# Fitting a nanobody to a Paenibacillus monooxygenase

How can a binder cover a surface where aromatic rings, prolines and glycines lie among charged side chains? Burying nonpolar groups is generally favorable, but polar groups stripped of water need new partners. This site, formed by helices and loops of an antibiotic biosynthesis monooxygenase from Paenibacillus, poses both demands.

Target sequence: MYIEMLTIVVQEGFAEQVAARFTAPAEVEKAEGFLDLSVMAKRPSKGEQEVIVMIRWSSEAHWKAWEVSEPHLEGHRRERERGKPPFVVSSKSAVYAVHATKGPAGAE

Starting nanobody: QVQLQESGGGLVQPGGSLRLSCAASGSSVSRYAMGWYRQPPGKQREWVATIQPNGRLFYADSVKGRFAISRDNAKNTVYLQMNDLKPEDTAVYYCNAVKGWDSSWGQGTQVTVSS

Co-folded model of the target and the binder:
């Protein structure tokens, strides 16, 4: 399993816009190896709010195939043309290989 | 697509007041997060105030207690009441409308606070 995390800091009050943006129907959910996408908001602090978009992939190879795919590249092109919304303070991305997981206790 | 036109800028003395208006056309302001931004001379644009579709209000620390954002849906207009104006409030003020990841800007209105 391979996890992509996009960390977006927004002006307080704009977490819903991030959620709506990333849960709208898109090409990424059709990609082979896409498992799910979650949008998580941290409690606001000092007029800002951190929002994380977490995408789970079956493997690094599936994530890599998406990263070089035309639907993904076209999406980046559209974002470049649109420009950054004024409420976005900063954004960064990171990827993680899952080394271990733990299930619920007592599952039979 | 929403179109925005600001008005109400001008020259005012320190301690004075101004009311900026942002008239919208092409769509209802109630569907947008409406905001005011300003660009002081030689500085980057900075956020001032926001009114969300649900009516929640947010202000930059530098204007809290002095500025008030409001919305009149019947007139399709957003306002910025600016009280106790200071020289550092001198800037071009821009109205912004956000829906999802898209935003629209007005042309700006000049506010000058000078003795």

All structures and binding effects here are computed, so they are plausible estimates rather than measurements. Numbering is sequential along each chain, not by antibody convention. Each design is compared with the parent sequence, the best so far. Mutations always belong to the binder.

## Design 1: T50L, N96F, S103W

Problem: What is the expected effect of T50L, N96F and S103W on binding?

Solution: They are expected to enhance it. In CDR2, Leu50 keeps threonine's contact with target Phe14 and adds Gly13. In CDR3, Asn96 only grazes target Pro86, whereas Phe96 meets Phe14, Pro86 and Phe87. Ser103 touches Pro86, but Trp103 covers the target loop from Arg82 to Pro86, and its backbone hydrogen-bonds to Arg82. Greater nonpolar burial probably helps, though this design cannot apportion credit. All three mutations enter the parent sequence.

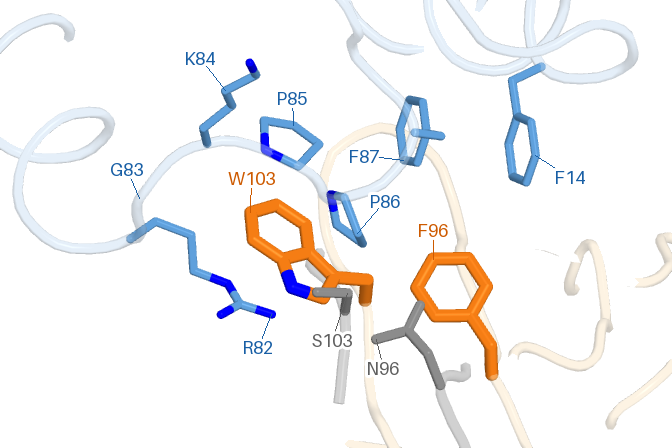
S103W and N96F beside target Phe14 and Arg82 through Phe87, with old side chains gray, new ones orange and target residues blue. In every panel, a dashed line is a polar contact in that particular model; the text goes by what most predictions agree on, which may be fewer bonds.

## Design 2: F96V

Problem: Does F96V leave predicted affinity intact?

Solution: No, predicted affinity drops. Valine loses the ring's contacts with target Phe14, Pro86 and Phe87. It is nonpolar too, but apparently too short to reach them.

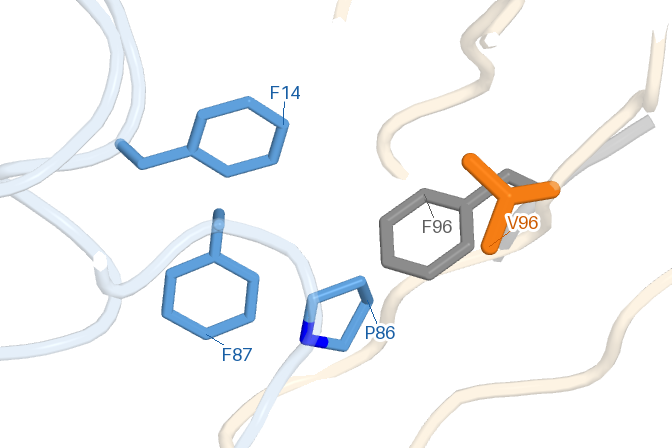
F96V beside target Phe14, Pro86 and Phe87.

## Design 3: F96Y

Problem: Summarise the predicted binding consequence of F96Y.

Solution: Predicted binding is reduced. Tyr96 keeps target Pro86 and hydrogen-bonds to Gln11, but leaves Phe14 and Phe87 as the pose shifts. Accommodating the hydroxyl may draw the ring from its nonpolar neighbors.

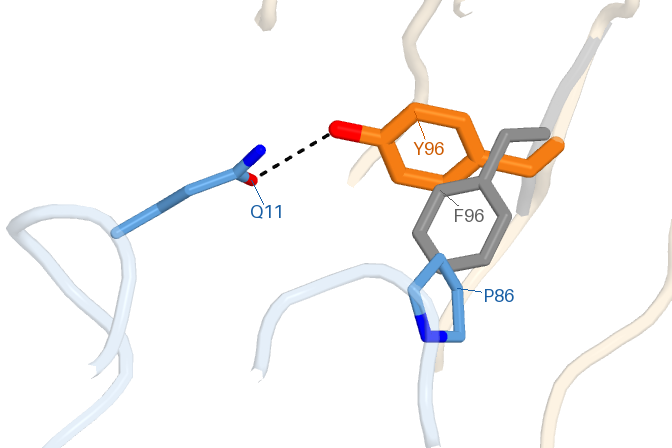
F96Y near target Gln11 and Pro86, with the old binder laid onto the new pose.

## Design 4: F58N, W101I, W103D

Problem: True or false: with F58N, W101I and W103D, predicted binding falls below the parent's.

Solution: True, it is predicted to be far weaker. No reliable pose emerges, so the new contacts are unknown. In the parent, Phe58 covers target Glu12 and Gly13, Trp101 bridges the helix around Val18 and the loop around Phe87, and Trp103 lines that loop. Removing these rings together probably costs too much packing.

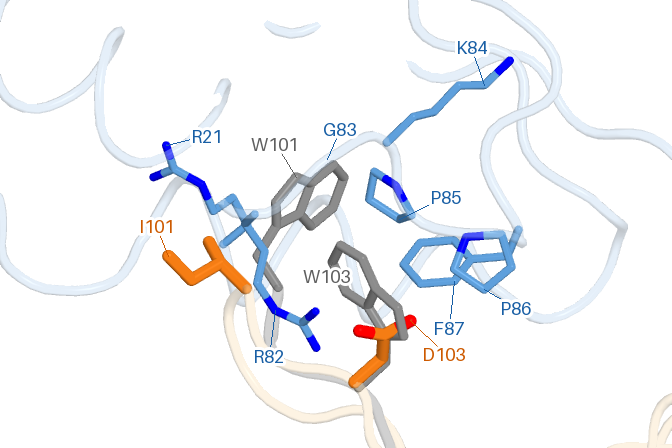
W101I and W103D laid onto the earlier pose, near target Arg21 and Arg82 through Phe87.

## Design 5: L50F, F58Y, D102G

Problem: With L50F, F58Y and D102G, would predicted binding suffer?

Solution: Yes, it is predicted to suffer. Each new residue keeps its predecessor's partners, including the marginal contact of position 102 with target Arg82. Elsewhere, binder Trp47 leaves target Phe14, binder Val98 leaves Gln17, and binder Arg56 loses its salt bridge to Glu16. The cause is not isolated.

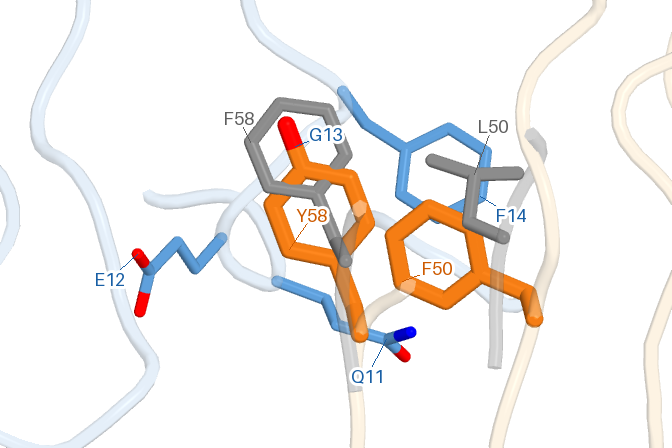
L50F and F58Y beside target Gln11 through Phe14.

## Design 6: L50T, Q52L, N54S

Problem: Is the L50T, Q52L, N54S design predicted to be the better binder?

Solution: No, it is predicted to be far worse. In CDR2, Gln52 hydrogen-bonds to target Gln17 and the Gly13 backbone, which leucine's side chain cannot do. Thr50 also loses Gly13, and Ser54 gives up a faint contact with Glu16. Polar anchoring and packing probably suffer together.

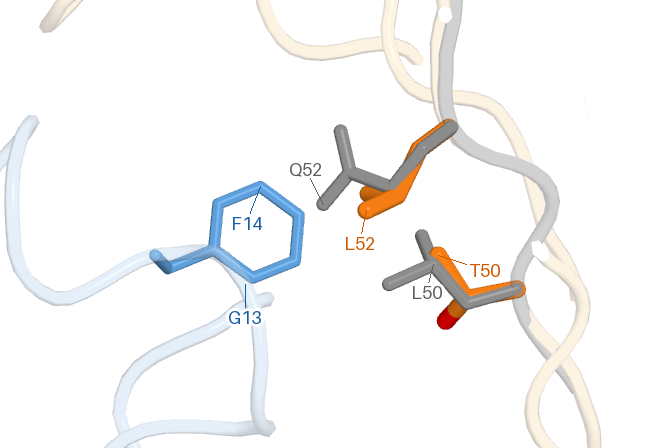
Q52L and L50T near target Gly13 and Phe14, with the old binder laid onto the new pose.

## Design 7: L50S, F58L, D102P

Problem: How are L50S, F58L and D102P expected to affect binding?

Solution: They are expected to diminish it greatly. Ser50 keeps target Phe14 but loses Gly13, Leu58 only skims Glu12 and Gly13, and Pro102 loses aspartate's slight contact with Arg82. Smaller side chains may leave the Gly13 loop poorly covered, although proline could also disturb CDR3.

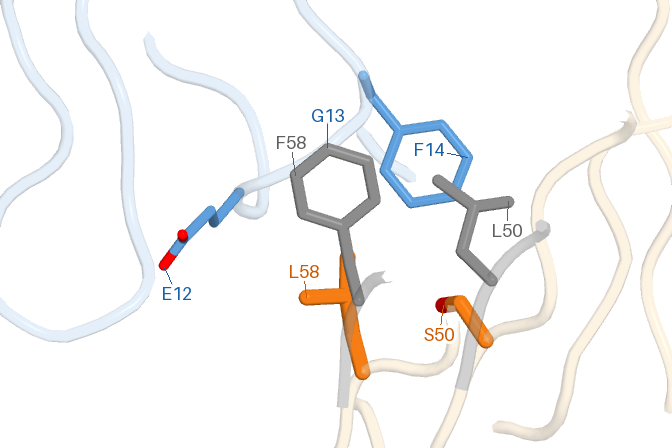
F58L and L50S beside target Glu12, Gly13 and Phe14.

## Design 8: Q52H

Problem: Is predicted affinity preserved with Q52H?

Solution: Yes, predicted affinity is about the same. Histidine retains the hydrogen bond to the target Gly13 backbone and the contact with Glu16. Its bond to Gln17 is gone, but the backbone of binder Gly100 supplies one, perhaps compensating. The parent keeps Gln52.

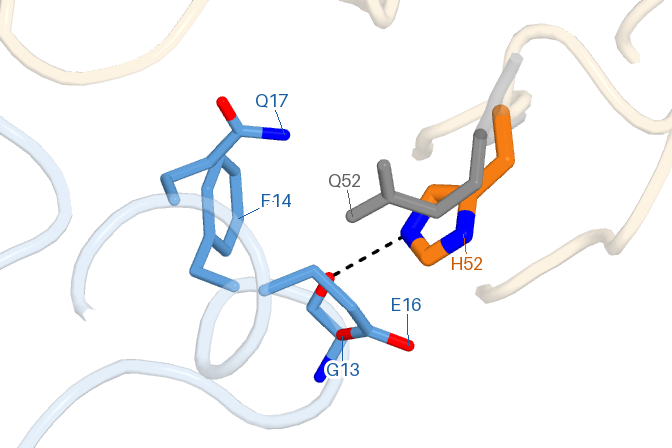
Q52H beside target Gly13, Phe14, Glu16 and Gln17.

## Design 9: L50V

Problem: Sum up what L50V is predicted to do to binding.

Solution: It is predicted to reduce binding. Valine keeps target Phe14 but loses Gly13, as threonine and serine do. Leucine's extra length seems useful against a glycine, which has no side chain to meet it halfway.

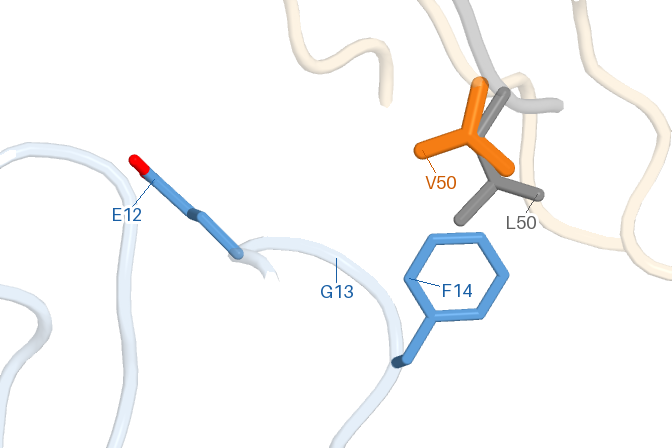
L50V beside target Glu12, Gly13 and Phe14.

## Design 10: N54E

Problem: True or false: with N54E, the nanobody is predicted to bind less well.

Solution: False, it is predicted to bind about as well. Asn54 only brushes target Glu16, and glutamate places a like charge nearby. Water may screen the repulsion at this edge of the interface. Asn54 stays.

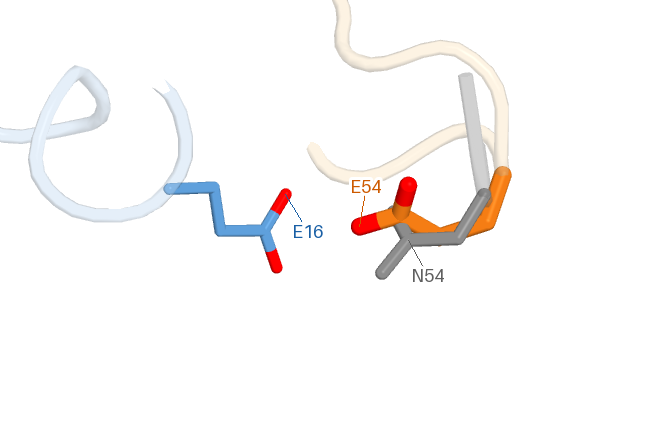
N54E near target Glu16.

## Design 11: W103F

Problem: Would W103F harm predicted binding?

Solution: No, it is predicted to hold roughly steady. Phe103 gives up target Arg82 through Pro85, keeps Pro86 and gains Phe87, while binder Phe96 loses both of the latter. Binder Asn54 gains a hydrogen bond to Glu16. The contacts do not clearly explain the tie, and Trp103 stays.

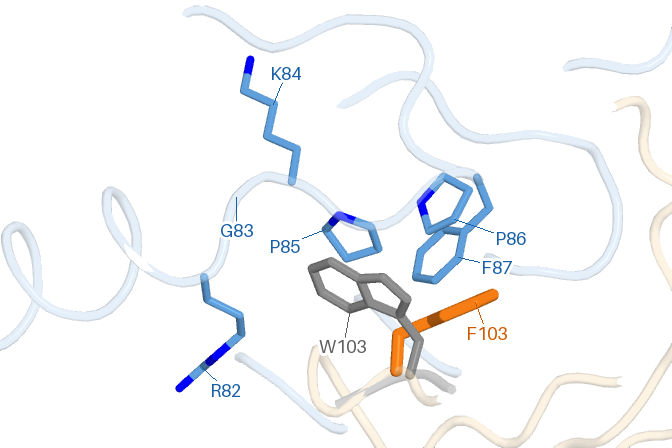
W103F beside target Arg82 through Phe87.

## Design 12: N54R, V98R, D102S

Problem: Do N54R, V98R and D102S give the better predicted binder?

Solution: No, the prediction is far worse, with no trustworthy pose. In the parent, positions 54 and 102 hardly engage the target, whereas Val98 sits against its Gln17 and Phe87. A long, charged arginine there is a plausible but unproven cause.

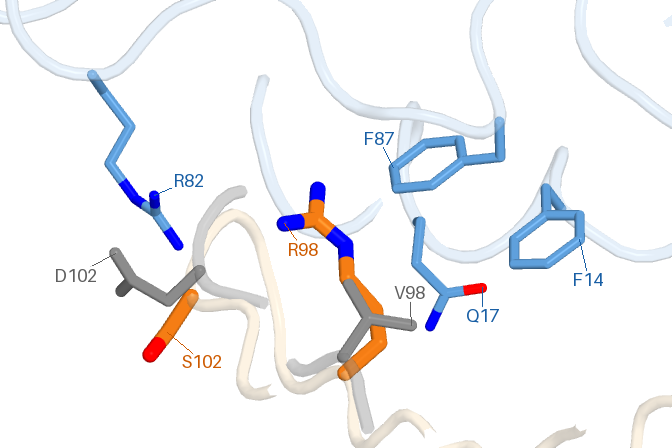
V98R and D102S laid onto the earlier pose, near target Phe14, Gln17, Arg82 and Phe87.

## Design 13: Q52N

Problem: In brief, what effect is expected from Q52N?

Solution: Enhanced binding is expected. The shorter amide keeps the hydrogen bond to the target Gly13 backbone and trades Gln17 for a bond to Glu16. The backbones of binder Gly100 and Trp101 gain bonds to target Gln17 and Arg82, respectively. His52 also allows the Gly100 bond without improvement, so the other bonds may matter more. Asn52 joins the parent sequence.

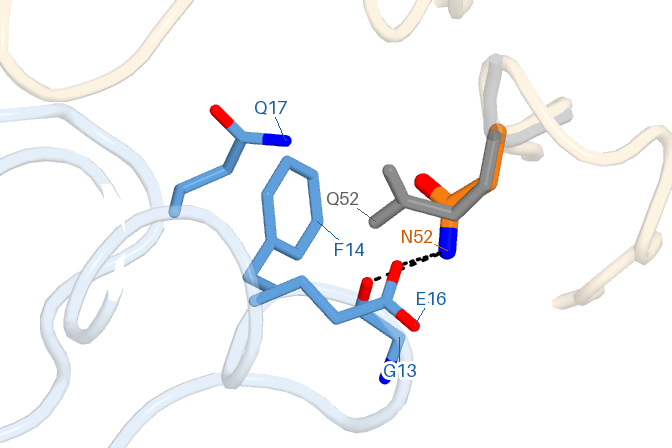
Q52N beside target Gly13, Phe14, Glu16 and Gln17.

## Design 14: L50F

Problem: Does predicted affinity remain intact with L50F?

Solution: No, predicted affinity falls. Phe50 touches target Phe14 but loses Gly13, and binder Trp101 loses its backbone bond to Arg82. Since Phe50 reaches Gly13 in design 5, which also fares worse, the difficulty may be shape more than reach.

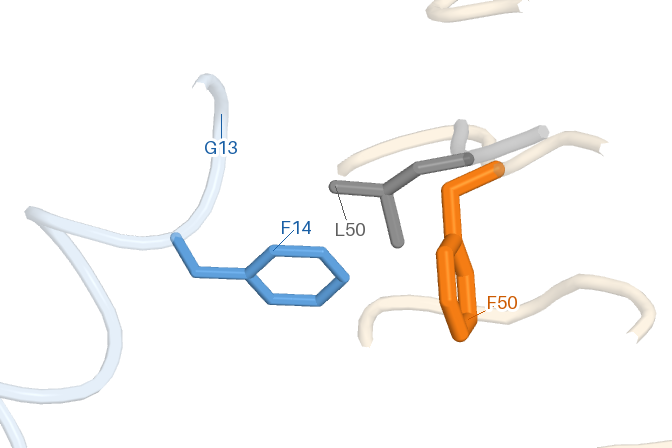
L50F beside target Gly13 and Phe14.

## Design 15: F58Y, W101F, S104Y

Problem: Summarise the predicted consequence of F58Y, W101F and S104Y.

Solution: Predicted binding is enhanced. Tyr58 still covers target Glu12 and Gly13. Phe101 keeps Val18, Arg21, Pro85 and Phe87 and adds Phe22, while losing Gln17, Val88 and the Arg82 bond. Position 104 has no lasting target contact before or after. The smaller ring at 101 may seat better between helix and loop, but its contribution is not isolated. All three mutations are carried forward.

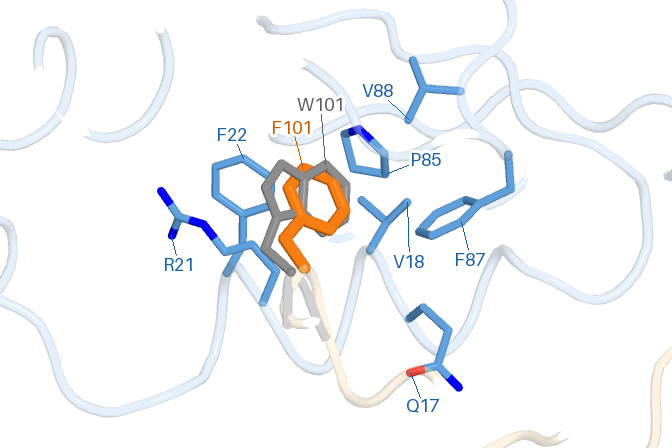
W101F among target Gln17, Val18, Arg21, Phe22, Pro85, Phe87 and Val88.

## Design 16: L50F, Y58V, F96P

Problem: True or false: L50F, Y58V and F96P weaken predicted binding.

Solution: True, predicted binding is much weaker. Phe50 keeps target Gly13 and Phe14, but Val58 scarcely reaches Glu12 and Gly13, and Pro96 loses Phe14, Pro86 and Phe87. Binder Asn52 also loses its Gly13 bond. Removing the rings at 58 and 96 probably loosens both regions.

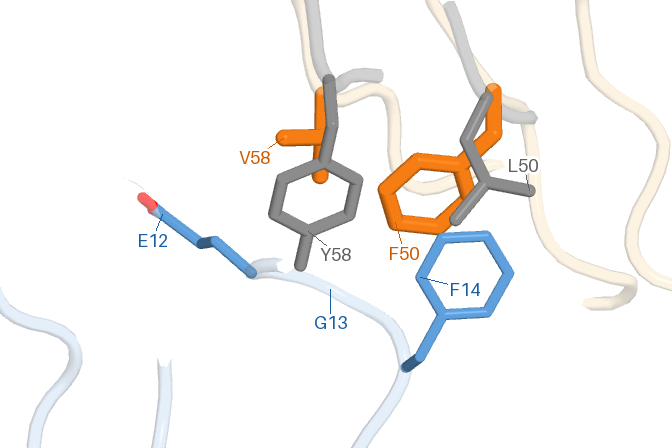
L50F and Y58V beside target Glu12, Gly13 and Phe14.

## Design 17: Y58K

Problem: If Y58K were made, would predicted binding suffer?

Solution: Yes, it is predicted to suffer badly. Lysine keeps target Gly13 but loses Glu12, forming no salt bridge despite its opposite charge. Binder Asn52 loses its Gly13 bond, and binder Val98 leaves Phe14. A flat ring apparently supports this loop better than a flexible chain.

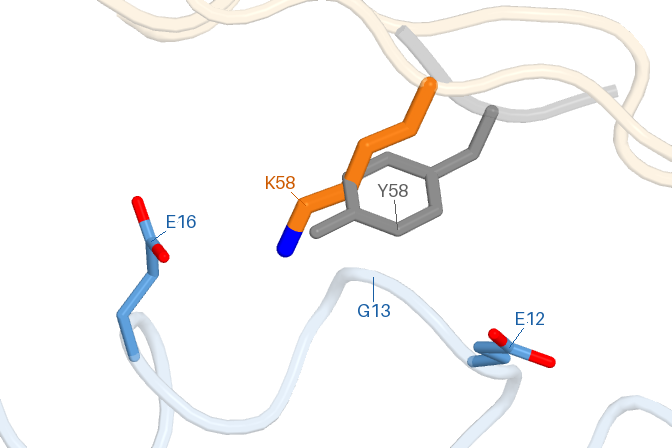
Y58K near target Glu12, Gly13 and Glu16.

## Design 18: L50T, Y58F, W103S

Problem: Is the L50T, Y58F, W103S design predicted to bind better?

Solution: No, it is predicted to bind far worse and has no dependable pose. Phe58 serves well in earlier parents, so suspicion falls on losing leucine's fit against target Gly13 and tryptophan's cover of Arg82 through Pro86.

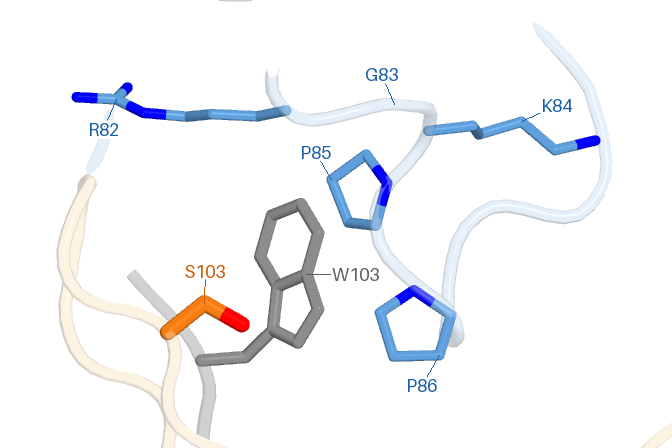
W103S laid onto the earlier pose, beside target Arg82 through Pro86.

## What this target wants

Design 15 is the overall best, with a confidently modelled interface and far better predicted binding than the start. It carries T50L, Q52N, F58Y, N96F, W101F, S103W and S104Y.

Final sequence: QVQLQESGGGLVQPGGSLRLSCAASGSSVSRYAMGWYRQPPGKQREWVALINPNGRLYYADSVKGRFAISRDNAKNTVYLQMNDLKPEDTAVYYCFAVKGFDWYWGQGTQVTVSS

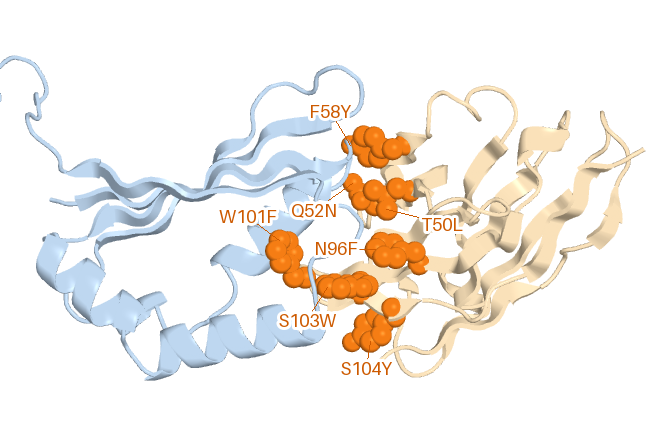
The final complex, with target pale blue, binder pale orange and side chains that differ from the start as orange spheres.

The predictions favor nonpolar cover for target Phe14, Pro86 and Phe87, supplied by binder Phe96 and Val98 with framework Tyr37, Trp47 and Trp105. They also favor aromatic residues at 101, between the target's helix and loop, and at 103, along that loop, where tryptophan and phenylalanine perform comparably.

Around target Gly13, they favor leucine at binder position 50, an aromatic ring at 58, and a hydrogen-bond donor at 52, with asparagine the best tried. Position 54 tolerates glutamate, and Tyr104 has no demonstrated role.

The predictions argue against valine or phenylalanine at 50, valine or tyrosine at 96, and lysine at 58. Arginine at 98 and small polar residues at 103 also look risky, though that evidence comes only from combined mutations.